Mutating a minibinder against a salmonid rapsyn protein

The starting design is a 68-residue minibinder that lays two helices across a mostly helical site on its target, the Rapsyn myristoylation/linker region N-terminal domain-containing protein from Salmonidae.

Target sequence: MGQDQTKQQVEKGLKLYQANQTDKALHVWTKVLEKTSDPGGKFRVLGCLITAHSEMGKYKEMLKVKQRERESPCQIH

Starting design: SSSSSSLSAEEIAELKAMLKKAKARVKRRLEELEASGDEDDEEEIEELKAAYAAIEDHQKGLDELENQ

This is the structural model for those sequences.
């Protein structure tokens, strides 16, 4: 998933989130996190997931998402 | 593979606002639980502290990206 598609999908999730469809937004953003090859987009979507889980009160899920990214690093120097 | 332009200034600003809002929500909830002094809330308090730290870590990473 390239930079343009990553941006489009992140923004799709934001529209769902603003419409109070947080579960759907999480689904969209989780796919982006798994498929993106864009490190900036990856960082952005991780922030979106952190925000959404925090609003749902799912702090254990938020922490799991943050930790899984460290265990599967996308190395860019 | 550009090192400087994965996120636009607008995307950075949006993410800052989201993280700031999330952090403020966690802090408010933590303050409410700590003020109540209810022992049944100790596990949630610990989770909120960890969540707060995770949000701050992400804010620091965003600040580093903005300064590069």
């Amino acid at each position: 998933m390239g930079q343009d598609q990553t941006k489009q999908q992140v923004e799709k999730g934001l529209k769902l989130y603003q419409a109070n469809q947080t579960d759907k937004a999480l689904h969209v953003w989780t796919k982006v996190l798994e498929k993106t090859s864009d490190p900036g987009g990856k960082f952005r979507v991780l922030g979106c997931l952190i925000t959404a889980h925090s609003e749902m009160g799912k702090y254990k899920e938020m922490l799991k998402v943050k930790q899984r990214e460290r265990e599967s690093p996308c190395q860019i120097h | 593979s550009s090192s400087s332009s994965s996120l636009s200034a607008e995307e950075i600003a949006e993410l800052k606002a989201m993280l700031k809002k999330a952090k403020a929500r966690v802090k408010r909830r933590l303050e409410e639980l700590e003020a109540s002094g209810d022992e049944d809330d100790e596990e949630e308090i610990e989770e909120l502290k960890a969540a707060y730290a995770a949000i701050e870590d992400h804010q620091k990473g965003l600040d580093e990206l903005e300064n590069q």

Binder helix 1 runs past target R44, T51 and E55, while helix 2 reaches from target Y59 and K60 to K66 and F43. All structures and binding effects here are computed predictions, not experimental findings. Each round mutates the parent, meaning the best binder so far.

1. Does S6->A/A50->G help or hurt? Result: Neither, by prediction, so the parent stays. Binder position 6, in a loop, loses its hydrogen bond to target D38, and glycine in helix 2 only grazes target L63, where alanine packs. Neither contact appears essential.

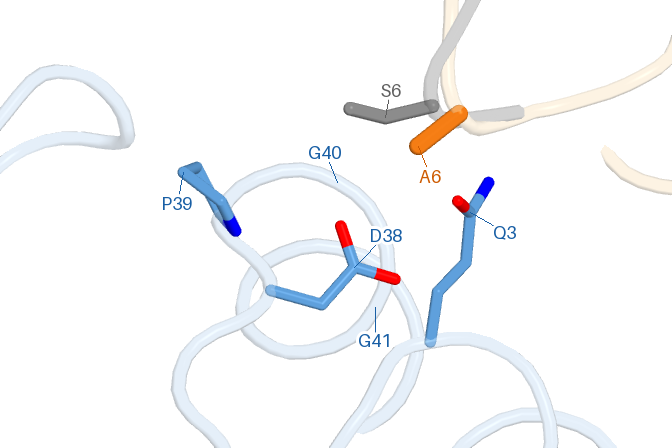
S6->A near target D38 and G40, with the old side chain gray, the new one orange and target residues blue. Here and below, any dashes link polar atoms that lie close in one sampled model; the discussion ignores those that don't recur across predictions.

2. Can you say whether E11->T/L62->V hurts or helps binding? Result: It hurts badly in the model. Threonine still rests against target R44 but cannot keep glutamate's salt bridge, and the smaller valine stays on target F43. The lost charge pair is a plausible cause, though valine may share the blame.

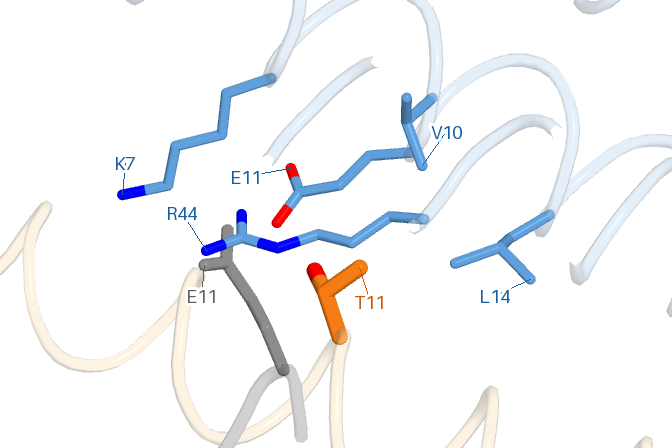
E11->T beside target K7, E11 and R44.

3. How would you describe the impact of L48->A/L65->I on binding? Result: Positive, the prediction says, and this becomes the parent. Both helix 2 positions keep their partners, alanine on target Y59 and isoleucine on target F43. Binder R29 now also meets that tyrosine, perhaps because alanine leaves it room, but neither mutation can be credited alone.

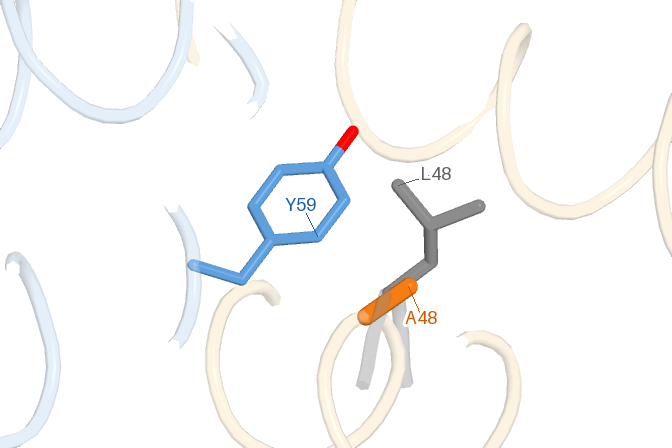
L48->A beside target Y59.

4. Could you assess whether A48->W/D57->M makes a better or a worse binder? Result: A far worse predicted binder. The variant has no reliable placement on the target, so its contacts are unknown. Tryptophan may crowd target Y59, and neutral methionine cannot reproduce aspartate's salt bridge to target K66.

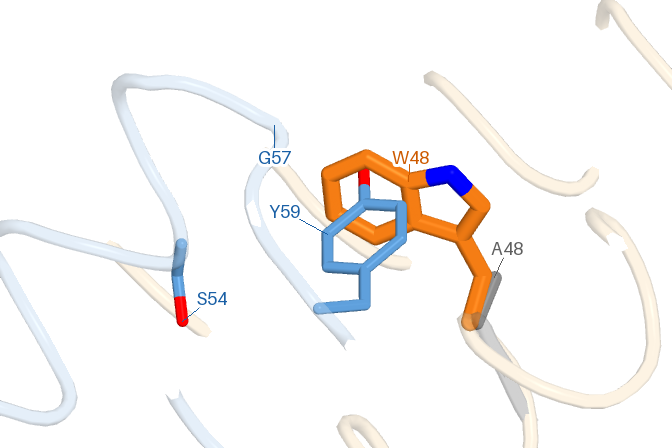
A48->W laid onto the parent's pose, near target S54, G57 and Y59.

5. Does E14->D/I65->E help or hurt? Result: It is predicted to hurt. Aspartate, one carbon shorter, loses the salt bridge to target R44, while glutamate at binder position 65 gives up the packing on target F43. Binder A54 gains contact with target K66, apparently too little to compensate.

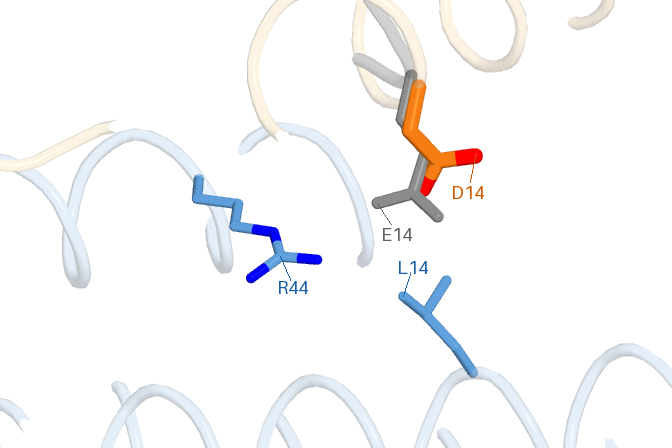
E14->D near target L14 and R44.

6. Would you say L15->M/H58->I hurts or helps binding? Result: It hurts predicted binding greatly. Binder H58 hydrogen-bonds to target K66 and the backbone of target F43 and G47; isoleucine packs there but has no polar group to do the same. Methionine trades target G47 for R44, and binder D57 loses its salt bridge. The missing polar contacts may explain the drop.

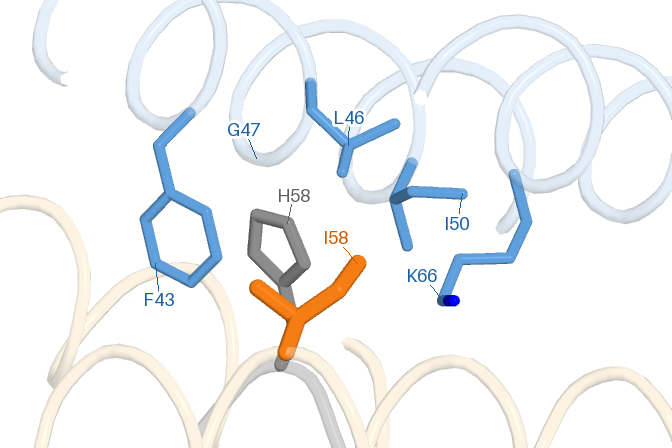
H58->I among target F43, G47, I50 and K66.

7. What impact does E11->D/M18->H have on binding? Result: A strongly negative one, as modelled. Aspartate forms salt bridges with target K7 and R44, which looks favorable. Histidine, however, keeps only target T51, losing methionine's packing on target L14 and C48. That patch may need a flexible, nonpolar side chain.

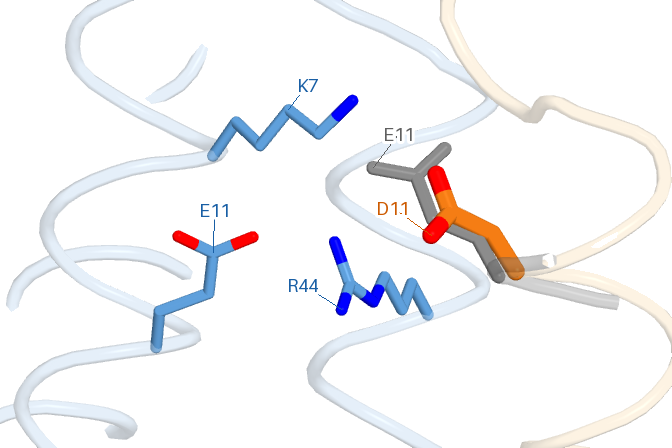
E11->D beside target K7, E11 and R44.

8. Does L19->Y/A22->L turn this into a better or a worse binder? Result: A much worse one, by prediction. In the parent, binder L19 skims target G47, I50 and T51, and binder A22 sits against that threonine. Larger side chains may not fit along this stretch of helix 1, but the variant's placement is too uncertain to tell.

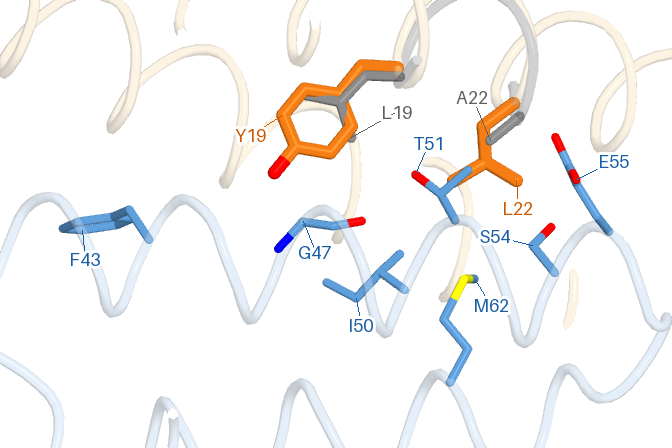
L19->Y/A22->L near target G47, I50, T51 and S54.

9. Does H58->D/L62->Y help or hurt? Result: It hurts severely in the prediction. Aspartate pairs with target K66 but lies near the like charge of target E69 and loses histidine's backbone hydrogen bonds and packing. Tyrosine stays on target F43. Binder E14 and L15 lose contacts too, suggesting that the disturbance reaches helix 1.

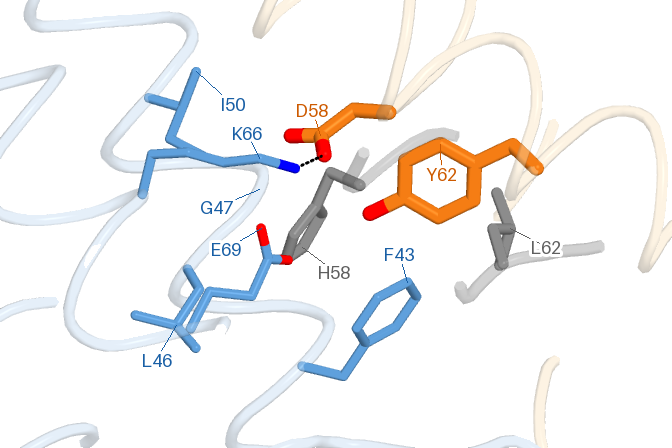
H58->D/L62->Y among target F43, I50, K66 and E69.

10. Can you say whether R29->E/I65->Y hurts or helps binding? Result: It is expected to hurt. Glutamate keeps the packing on target Y59 and adds a hydrogen bond to it, while the new tyrosine lies against target G40 instead of F43. As in round 5, leaving that phenylalanine may be the cost.

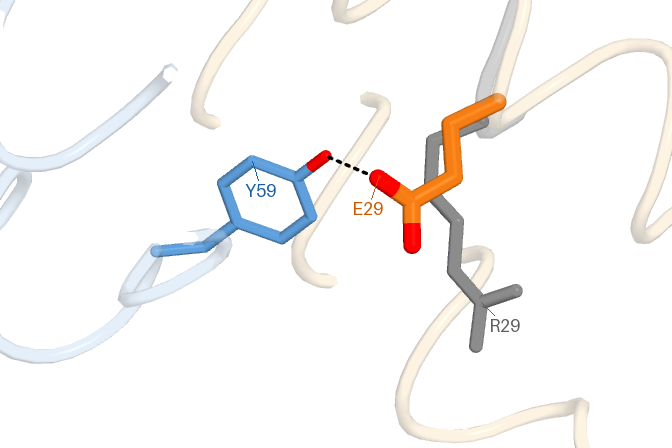
R29->E beside target Y59.

11. How would you describe the impact of R25->Y/A48->G? Result: Very negative for predicted binding. In the parent, binder R25 packs against target E55 and hydrogen-bonds to its backbone, while binder A48 touches target Y59. Tyrosine may fit poorly and glycine may loosen helix 2, but no dependable structure of the complex emerges to show either.

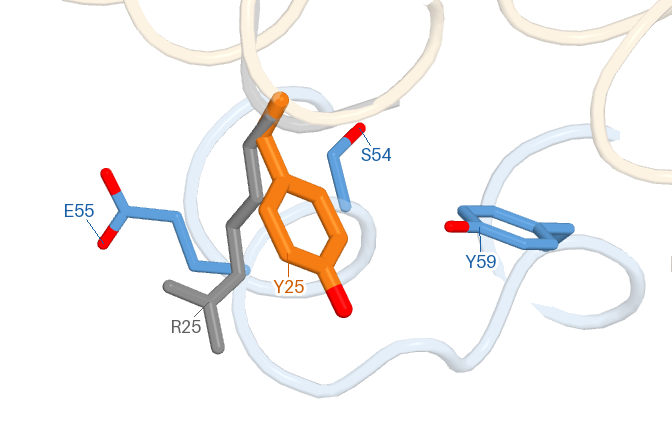
R25->Y laid onto the parent's pose, near target S54, E55 and Y59.

12. Could you assess whether S6->G/H58->T gives a better or a worse binder? Result: A far worse binder in the model. Glycine loses the hydrogen bond this parent's serine makes to the backbone of target G40. Threonine touches target F43 and I50 without histidine's hydrogen bonds, and binder M18 and A22 lose some packing. Since round 1 tolerates losing the serine, H58->T is the likelier cause.

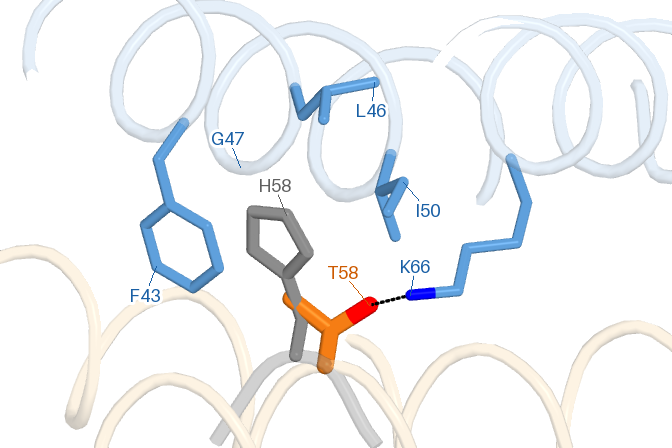
H58->T among target F43, G47, I50 and K66.

13. Does K21->F/A54->E help or hurt? Result: Neither; predicted binding is comparable, and the parent stays. Phenylalanine, like lysine, hardly reaches target E55. Glutamate makes salt bridges to target K66 and R70 and packs against target M62, which binder A51 leaves. The contacts do not explain why these new pairs bring no gain.

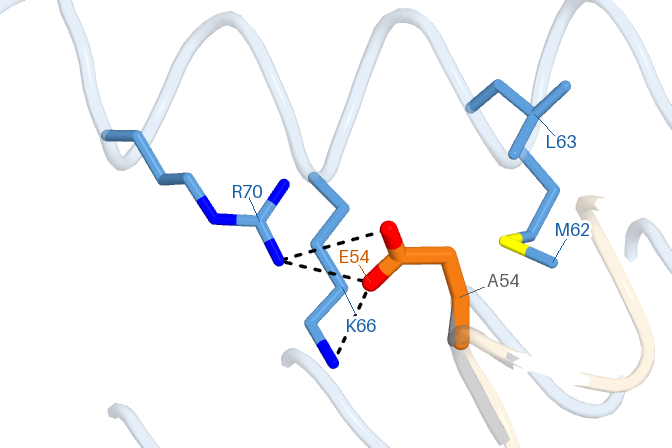
A54->E near target M62, K66 and R70.

14. Would you say S6->R/L15->I hurts or helps binding? Result: It hurts, as computed. Arginine loses the hydrogen bond to target G40 and only brushes target Q3. Isoleucine rests on target R44 instead of F43 and G47, perhaps because it branches closer to the backbone than leucine. New contacts, including a salt bridge from binder K21 to target E55, do not appear to compensate.

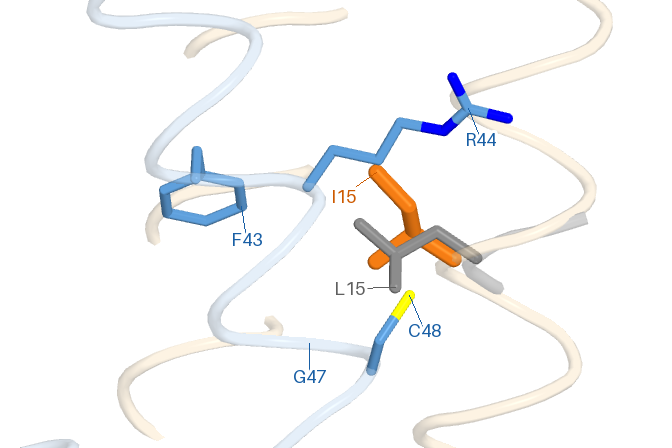
L15->I beside target F43, R44 and G47.

15. What impact does S2->P/K21->R have on binding? Result: A positive one, by prediction, and this becomes the parent. Arginine packs against target E55 and forms a salt bridge where lysine hardly reaches, although binder A51 leaves target M62. Binder position 2 has no lasting contact before or after, so arginine is the more visible explanation, but it is not tested alone.

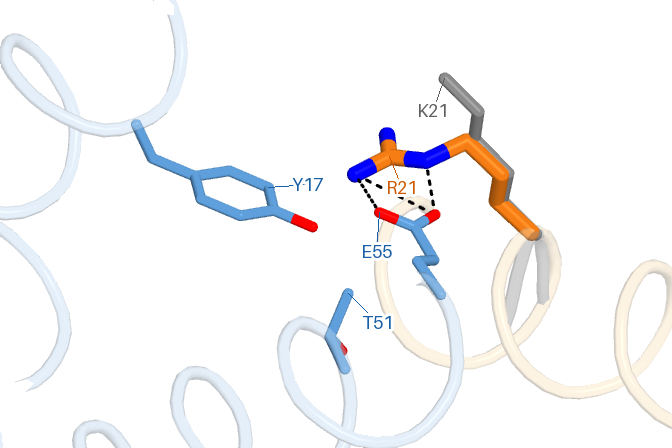
K21->R near target Y17, T51 and E55.

16. Does S3->N/H58->Q make a better or a worse binder? Result: A much worse predicted binder. Binder position 3 has no stable target contact either way. Glutamine keeps the hydrogen bond to target K66 and the packing on target I50, but loses target F43, L46 and G47. Polarity alone seems unable to replace histidine's ring.

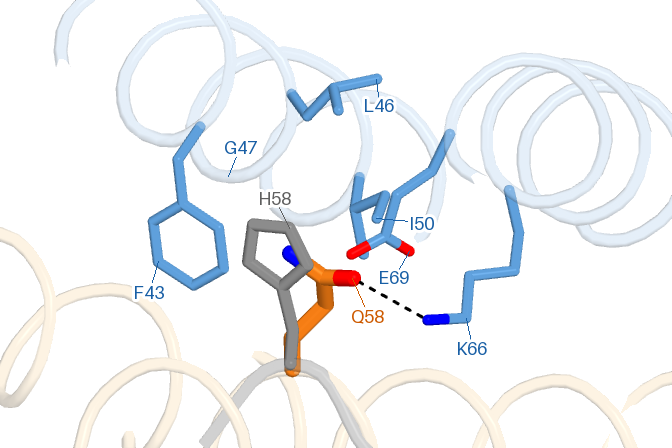
H58->Q among target F43, L46, I50 and K66.

The best design comes from round 15 and carries S2->P/K21->R/L48->A/L65->I. It is predicted to bind far better than the start, with a confidently modelled interface.

Final design: SPSSSSLSAEEIAELKAMLKRAKARVKRRLEELEASGDEDDEEEIEEAKAAYAAIEDHQKGLDEIENQ

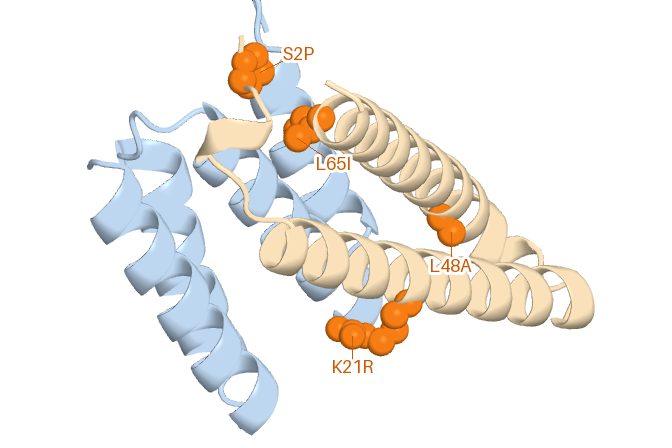
The whole final complex, with the target pale blue, the binder pale orange and side chains that differ from the start as orange spheres.

What does this target want from a binder? Mutations come in pairs, so preferences at single positions are inferences. The predictions most consistently favor histidine at binder position 58, packing against target F43, L46 and I50 while hydrogen-bonding to the target backbone. They also favor nonpolar binder L15, L62 and I65 around target F43, and binder M18 across target L14, C48 and T51.

Around that core, they favor glutamates at binder positions 11 and 14 for target R44, arginines at 21 and 25 for target E55, and aspartate at 57 for target K66. Alanine suits binder positions 22 and 48, facing target T51 and Y59. The predictions argue against adding bulk at those alanines, shortening the glutamates, replacing binder H58 or giving up packing on target F43.